# Designing a minibinder for a MoxR-like ATPase

An exposed β-strand offers backbone hydrogen bonds that almost any amino acid can make. The chemical problem is to pair with it while also suiting the acidic, basic and nonpolar side chains around it. That is the task for this 94-residue minibinder, whose target is a MoxR-like ATPase protein from Betaproteobacteria. All structures and binding effects here are computed, not measured, and reflect how a prediction model judges the interface.

Target sequence: MEYRFQIASDVIRDGLGVELVDPIGKVLAEVFRCDADHSLTVSLFIDELPFSLIEKLVLMARTELGVFEDGSPLPKPA

Starting binder: SRRRTLTIDLSGQPELSLVPSSEILLALRKLVARFVAESGRPIFRRVVREGDTYRFEMDLDGVPEEEVEEVIRESKEEIEEHFRRVFGVDVEIQ

Modelled complex:
């Protein structure tokens, strides 16, 4: 079974995230755009992940998250 | 705990698959927030998109057992109507 990516709109945290999910449904990593405080964070819930999965996660986050809900831009890459 | 998932498969609606997921998910988050405000029950946790599938993750812990089926039915009807009104498509929720 393969790892999957999904996009989640979270009512409780008030934001939009891109999630890396293992074959049994566990979220392993997340890029989360919090619209309440304009934070954009990466969280790892497992100690180690292949670089290629991290690379895909970040690229999907740049593609899928867009801007904050109020139209303000996401932080620019360094 | 009593968690349920309502699922929409958009593989049969190719025109909607071209709409950015952020636009759909934003509209759906506003819809479910309105449900919570009107009912006073935090029955939705999040809306998840994977491929052509949208999943509405419900938390029914605060819903009396005898009301669960009606809450689910009402939620399906509102989501279906929302897709019809806003996106012009008829969807079937699983």
């Amino acid at each position: 079974m393969e790892y999957r990516f999904q996009i989640a709109s979270d009512v409780i945290r008030d934001g939009l995230g891109v999630e890396l999910v293992d074959p049994i449904g566990k979220v392993l990593a997340e890029v989360f755009r919090c619209d309440a405080d304009h934070s954009l964070t990466v969280s790892l819930f497992i100690d180690e992940l292949p670089f290629s999965l991290i690379e895909k996660l970040v690229l999907m986050a740049r593609t899928e998250l867009g801007v904050f809900e109020d139209g303000s831009p996401l932080p620019k890459p360094a | 705990s009593r968690r349920r998932t309502l699922t929409i498969d958009l593989s049969g609606q190719p025109e909607l698959s071209l709409v950015p997921s952020s636009e759909i998910l934003l509209a759906l988050r506003k819809l479910v927030a309105r449900f919570v405000a009107e009912s006073g029950r935090p029955i939705f946790r999040r809306v998840v998109r994977e491929g052509d599938t949208y999943r509405f993750e419900m938390d029914l812990d605060g819903v009396p057992e005898e009301e669960v089926e009606e809450v689910i039915r009402e939620s399906k009807e509102e989501i279906e109507e929302h897709f019809r009104r806003v996106f012009g498509v008829d969807v079937e929720i699983q």

The binder's second strand pairs with target I7, S9 and V11, while its first helix faces target residues including L16, D35 and E69. Each trial replaces binder residues in the baseline, the best design so far.

## 1. V47S/R49K

Would V47S/R49K make binding worse or better? Binder V47 and R49, in the second strand, pair through their backbones with target S9 and I7.

Worse, by prediction, so the baseline stays. Both backbone bonds survive, but binder L25 no longer rests against target S9. Serine favors strands less than valine does, which may matter, though either replacement could be responsible.

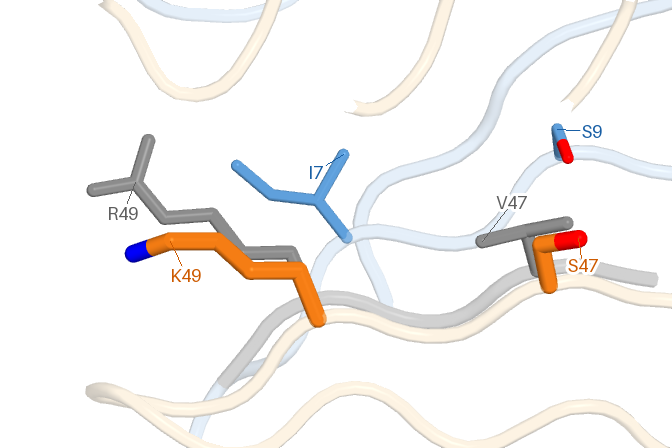
V47S/R49K beside target I7 and S9, with old side chains gray, new ones orange and target residues blue. Each close-up shows one of several predicted models, with close polar atoms joined by dashes; only those that persist from model to model count as bonds in the text.

## 2. S21D/V48L

Is S21D/V48L any cause for concern? Binder S21, in a loop, hydrogen-bonds to target E64, and strand residue V48 lies against target Q6 and A8.

Yes, predicted binding is far worse, and the pair is dropped. The binder can no longer be placed reliably. Aspartate may repel target E64, and leucine may support the strand less well than β-branched valine.

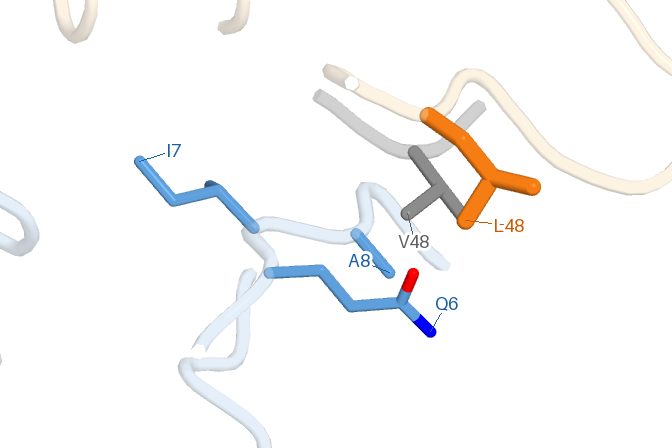
V48L with target Q6, I7 and A8.

## 3. S22T/L25A/V48F

Is the binder improved by S22T/L25A/V48F? In its first helix, S22 grazes target L16 and E64, while L25 nestles among target I7, S9 and L16. Binder V48 meets target Q6 and A8.

It appears not: computed binding worsens sharply, and the baseline stands. No dependable arrangement emerges. Alanine removes nonpolar surface and phenylalanine adds bulk to the strand, so either could spoil the fit.

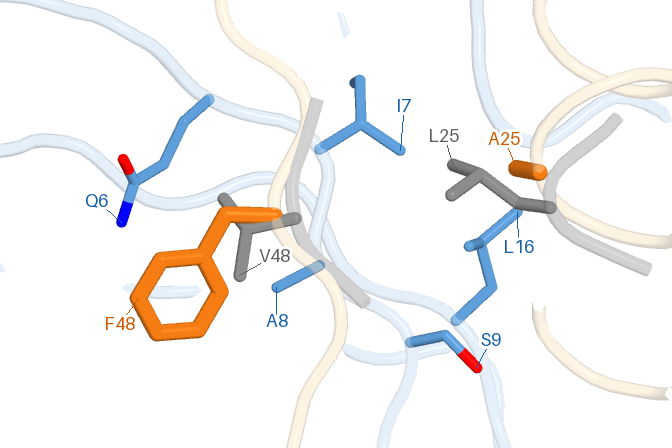
V48F and L25A with target Q6, I7, A8, S9 and L16.

## 4. F44K/R46Y/R55M

Does F44K/R46Y/R55M count as a gain in binding? Binder loop residue F44 brushes target V11, R46 in the second strand forms a salt bridge with target E19, and R55 in the third hydrogen-bonds to target Q6.

No, a large loss is predicted, and the set is discarded. The modelled complex is too uncertain to read. Tyrosine cannot keep the salt bridge and methionine is a poor hydrogen-bond partner, which may explain the loss.

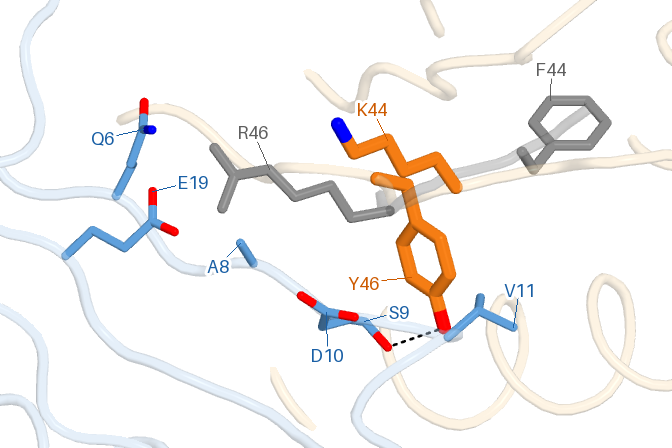
R46Y and F44K with target A8, D10, V11 and E19.

## 5. L26D/V36Q

Would L26D/V36Q weaken binding or strengthen it? Both sit in the binder's first helix, where L26 leans on target E69 and V36 has no lasting target contact.

It is predicted to strengthen binding greatly, and this design becomes the baseline. Binder D26 forms a salt bridge with target R33, despite lying near the target's acidic D35 and E69. Binder Q36 just reaches target V11. The new charge pair is a plausible reason, although neither replacement is tested alone.

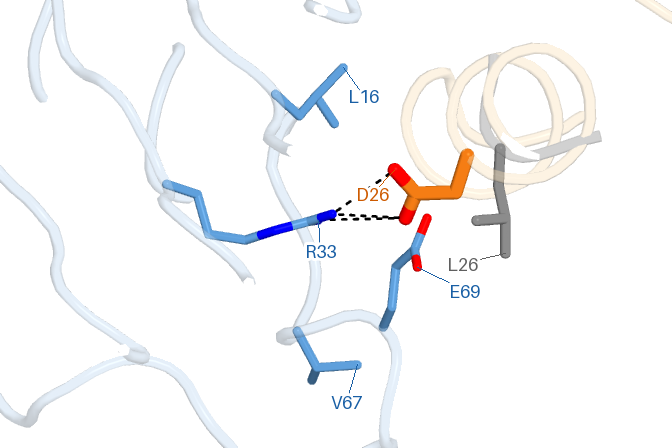
L26D with target L16, R33, V67 and E69.

## 6. K30R/V32A

Should we worry about K30R/V32A? Binder helix residues K30 and V32 make only glancing contact with target E69 and V11, respectively.

Yes, binding is expected to fall steeply, so the baseline is kept. Binder R30 skims target P77, and A32 still grazes target V11. These small contact changes do not explain so large a loss.

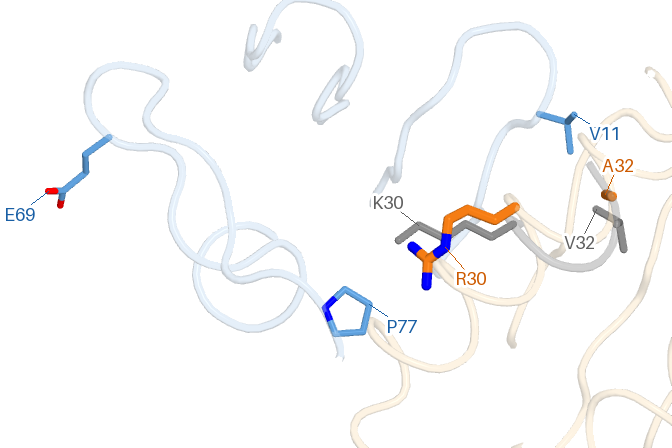
K30R/V32A with target V11, E69 and P77.

## 7. R45E/V48L/R49E

Does R45E/V48L/R49E improve the binder? Along its second strand, R45 pairs with target V11 and touches I12, V48 covers target Q6 and A8, and R49 pairs with target I7.

Apparently not: modelled binding is far worse, and none is retained. The backbone pairing persists, but binder L48 touches only target A8, and binder E50 and R55 let go of target R4 and Q6. The much more negative strand may be poorly suited to a surface carrying target D10 and E19.

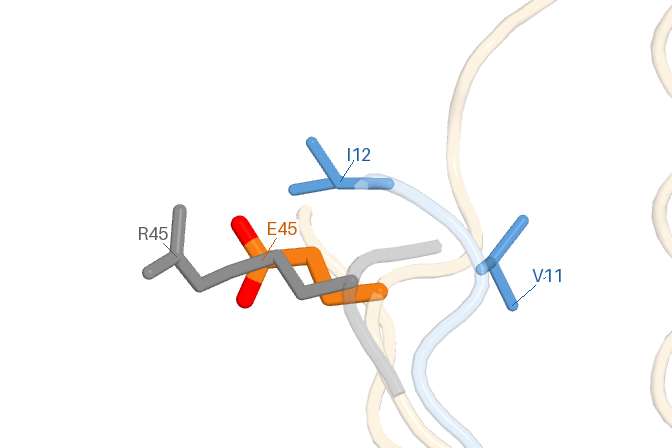
R45E with target V11 and I12.

## 8. F44H/R49M/E50Q

Is F44H/R49M/E50Q a gain-of-binding variant? Binder F44 lightly touches target V11, R49 pairs with target I7, and E50 lies along target R4 in a salt bridge.

No, it loses heavily in the prediction, leaving the baseline unchanged. The binder finds no convincing position. Neutral glutamine cannot preserve the salt bridge, which is one possible cause among the three replacements.

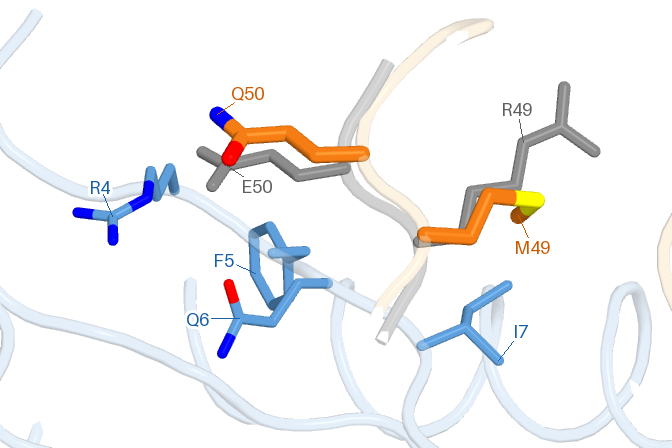
E50Q and R49M with target R4, F5, Q6 and I7.

## 9. K30R/E50V

Would binding be better or worse with K30R/E50V? Binder K30 sits at the fringe of target E69, while E50 pairs its charge with target R4.

Predicted binding is worse, and the baseline holds. Binder R30 rests on target P77, and V50 merely brushes target Q6. Binder S22 and R46 gain contacts with target E64 and D10, but binder S21 and R55 lose their hydrogen bonds. Giving up the bridge to target R4 probably contributes.

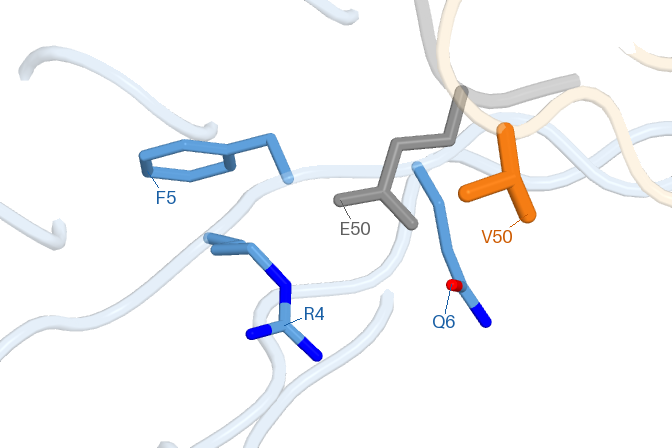
E50V with target R4, F5 and Q6.

## 10. K30R/V47I

Is there reason for concern over K30R/V47I? Binder K30 scarcely reaches target E69, and V47 pairs backbone to backbone with target S9.

No, binding is predicted to improve, and both replacements enter the baseline. Binder R30 now forms a salt bridge with target E69, I47 keeps the backbone bond, and V32 settles against target V11. Isoleucine preserves the β-branching that suits a strand. Since K30R also appears in two losing trials, any benefit from it seems either to depend on its partners or to be outweighed by them.

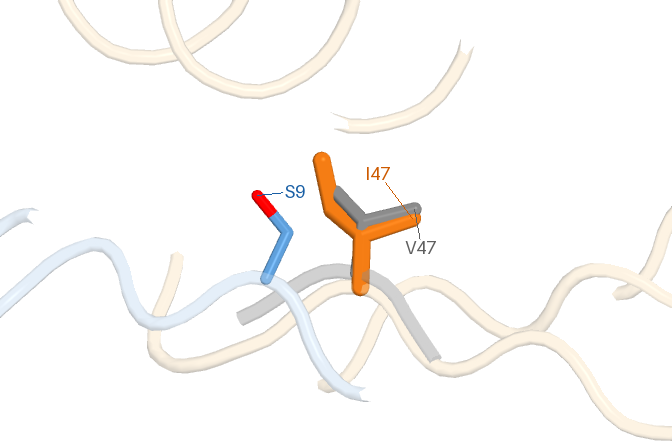
V47I with target S9.

## 11. R29N/R46Y

Does R29N/R46Y make a better binder? From the binder's first helix, R29 forms salt bridges with target D14, D35 and E69 and hydrogen-bonds to target S9 and the G15 backbone. Binder R46 bridges to target E19 and touches D10.

It seems not: computed binding drops greatly, and the pair is set aside. Binder N29 touches only target S9 and V11, while Y46 keeps only target D10. Neither neutral side chain can replace arginine's salt bridges, which likely accounts for the drop.

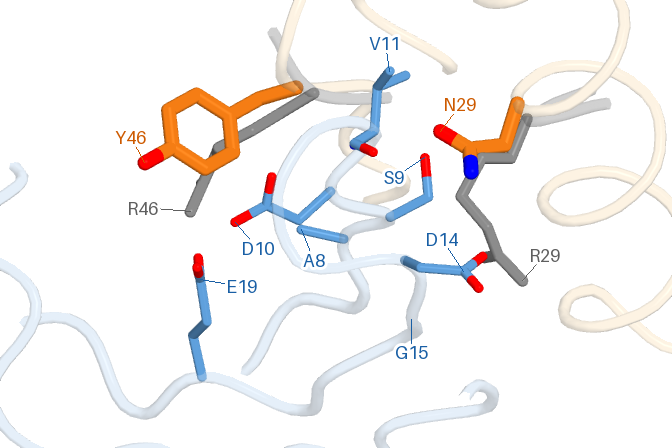
R29N/R46Y with target S9, D10, V11, D14, G15 and E19.

## 12. L25D/V32I/H82M

Should L25D/V32I/H82M be considered a gain? Binder L25 lies against target I7, S9 and L16, with a backbone hydrogen bond to S9. Binder V32 touches target V11, and H82, in the second helix, has no consistent target contact.

Yes, a gain is predicted, and all three join the baseline. Binder D25 keeps the backbone bond but gives up leucine's packing, I32 only grazes target V11, and M82 stays out of contact. Binder R49 gains packing against target I7, while R29 loses its hydrogen bond to target S9. These contacts do not readily explain the improvement.

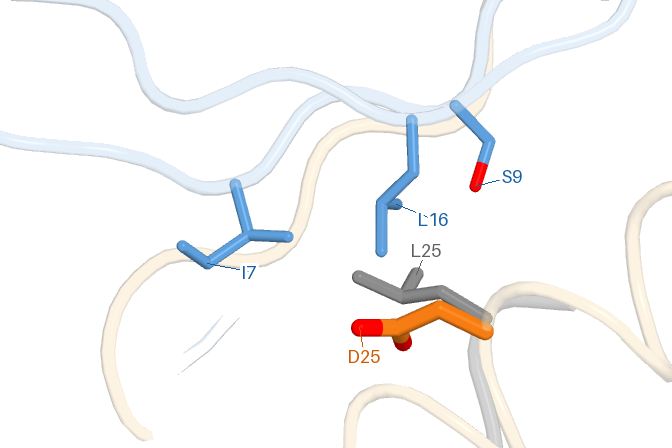
L25D with target I7, S9 and L16.

## 13. R29A/V48L

Would R29A/V48L help binding or hinder it? Binder R29 now bridges to target D14 and D35 and lies across target S9, V11 and G15. Binder V48 rests against target Q6.

It is expected to hinder binding severely, so the baseline remains. Binder A29 makes no stable contact, and D25 and D26 lose their bonds to target S9 and R33, although L48 reaches target Q6 and A8. Arginine may hold this stretch of helix against the target, but V48L could share the blame.

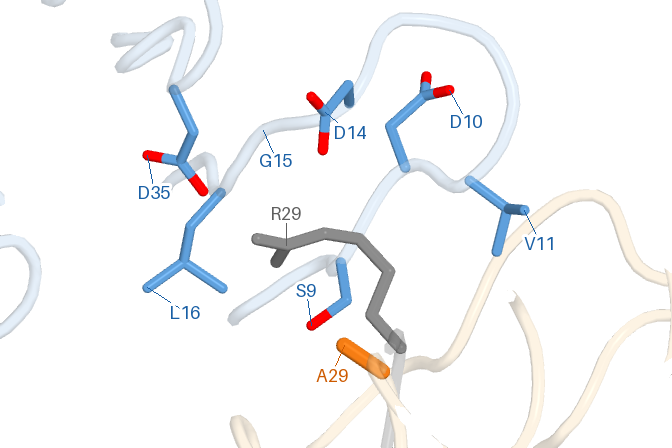
R29A with target S9, V11, D14, G15 and D35.

## 14. D25S/E50D/R55Y

Need we worry about D25S/E50D/R55Y? Binder D25 has a backbone bond to target S9, E50 lies against target R4 and Q6 and bridges to R4, and R55 hydrogen-bonds to target Q6.

Yes, predicted binding is much weaker, and nothing is carried forward. Binder S25 keeps the backbone bond, D50 keeps the salt bridge without the packing, and Y55 loses steady contact. Charge pairing alone may be insufficient at this end of the strand.

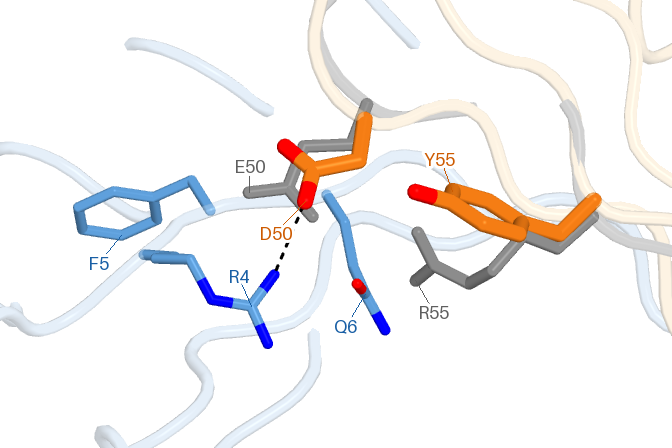
E50D/R55Y with target R4, F5 and Q6.

## 15. D25E/E50D

Is the binder improved by D25E/E50D? Both replacements preserve charge, lengthening binder D25 beside target S9 and shortening binder E50 beside target R4 and Q6.

It appears not: the computed loss is large, and the baseline stays. Binder E25 gains packing against target I7, S9 and L16 and further hydrogen bonding to S9. Binder D50 retains only its salt bridge, and R49 and R55 lose side-chain contacts with target I7 and Q6. Burying a carboxylate near nonpolar residues may be costly, as may the shorter reach at position 50.

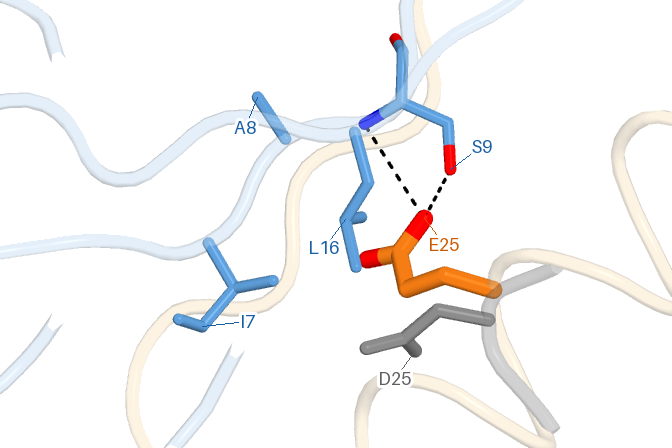
D25E with target I7, A8, S9 and L16.

## 16. D25Y/E50R

Does D25Y/E50R qualify as a gain in binding? Binder D25 makes its backbone bond to target S9, and E50 complements the positive charge of target R4.

No, modelled binding falls far below the baseline, which is kept. Binder Y25 lies against target S9 and L16 without the backbone bond, and R50 brings positive charge beside target R4. Binder D26 also loses its bridge to target R33. Repulsion and crowding are both plausible causes.

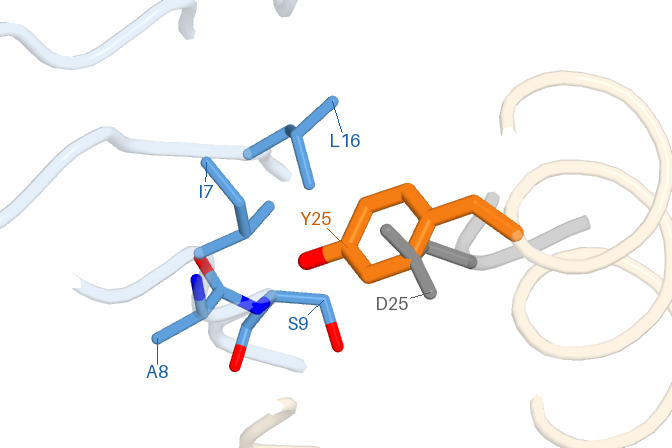
D25Y with target I7, A8, S9 and L16.

## 17. D25R/D26L/R45V

Would D25R/D26L/R45V leave binding stronger or weaker? Binder D25 bonds to target S9, D26 bridges to target R33, and R45 pairs with the backbone of target V11.

Far weaker, by prediction, so the set is rejected. The binder shifts, with R25 reaching target V11 and D14, L26 losing contact, and V45 keeping its backbone pairing. Binder R29 loses contacts with target S9 and V11 and its hydrogen bond to G15. The new arginine may compete with it for target D14, while leucine cannot replace the bridge to target R33.

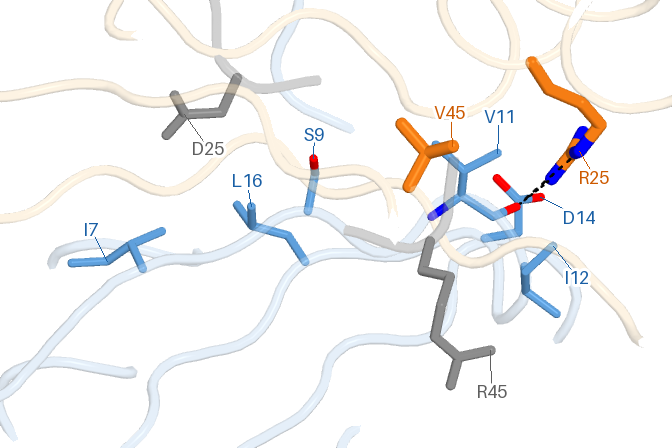
R45V and D25R with target S9, V11, I12 and D14.

## The resulting design

The best design comes from trial 12. It carries L25D/L26D/K30R/V32I/V36Q/V47I/H82M and is predicted to bind far better than the start, with a confidently modelled interface.

Final binder: SRRRTLTIDLSGQPELSLVPSSEIDDALRRLIARFQAESGRPIFRRIVREGDTYRFEMDLDGVPEEEVEEVIRESKEEIEEMFRRVFGVDVEIQ

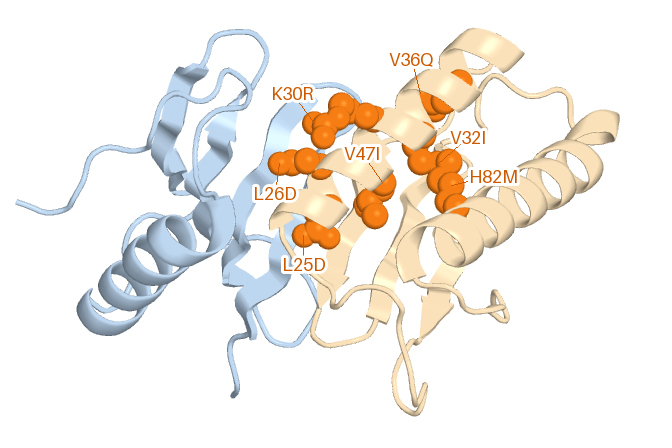
The whole final complex, with the target pale blue, the binder pale orange and side chains that differ from the start as orange spheres.

## What this target wants

The predictions favor a binder strand whose positions 45, 47 and 49 pair with target V11, S9 and I7, with β-branched residues at 47 and 48. Long charged side chains complete that edge: binder R46 meets target E19, R49 meets target E64, E50 meets target R4, and R55 meets target Q6.

On the binder helix, they favor complementary charges: R29 for target D14 and D35, D26 for target R33, and R30 for target E69. Aspartate fares best at binder position 25, for reasons the contacts leave unclear.

They disfavor designs that remove arginine at binder 29 or 46, shorten, neutralize or reverse E50, enlarge V48, or turn the strand's arginines acidic. Because the replacements always come in groups, each single-position preference remains an inference.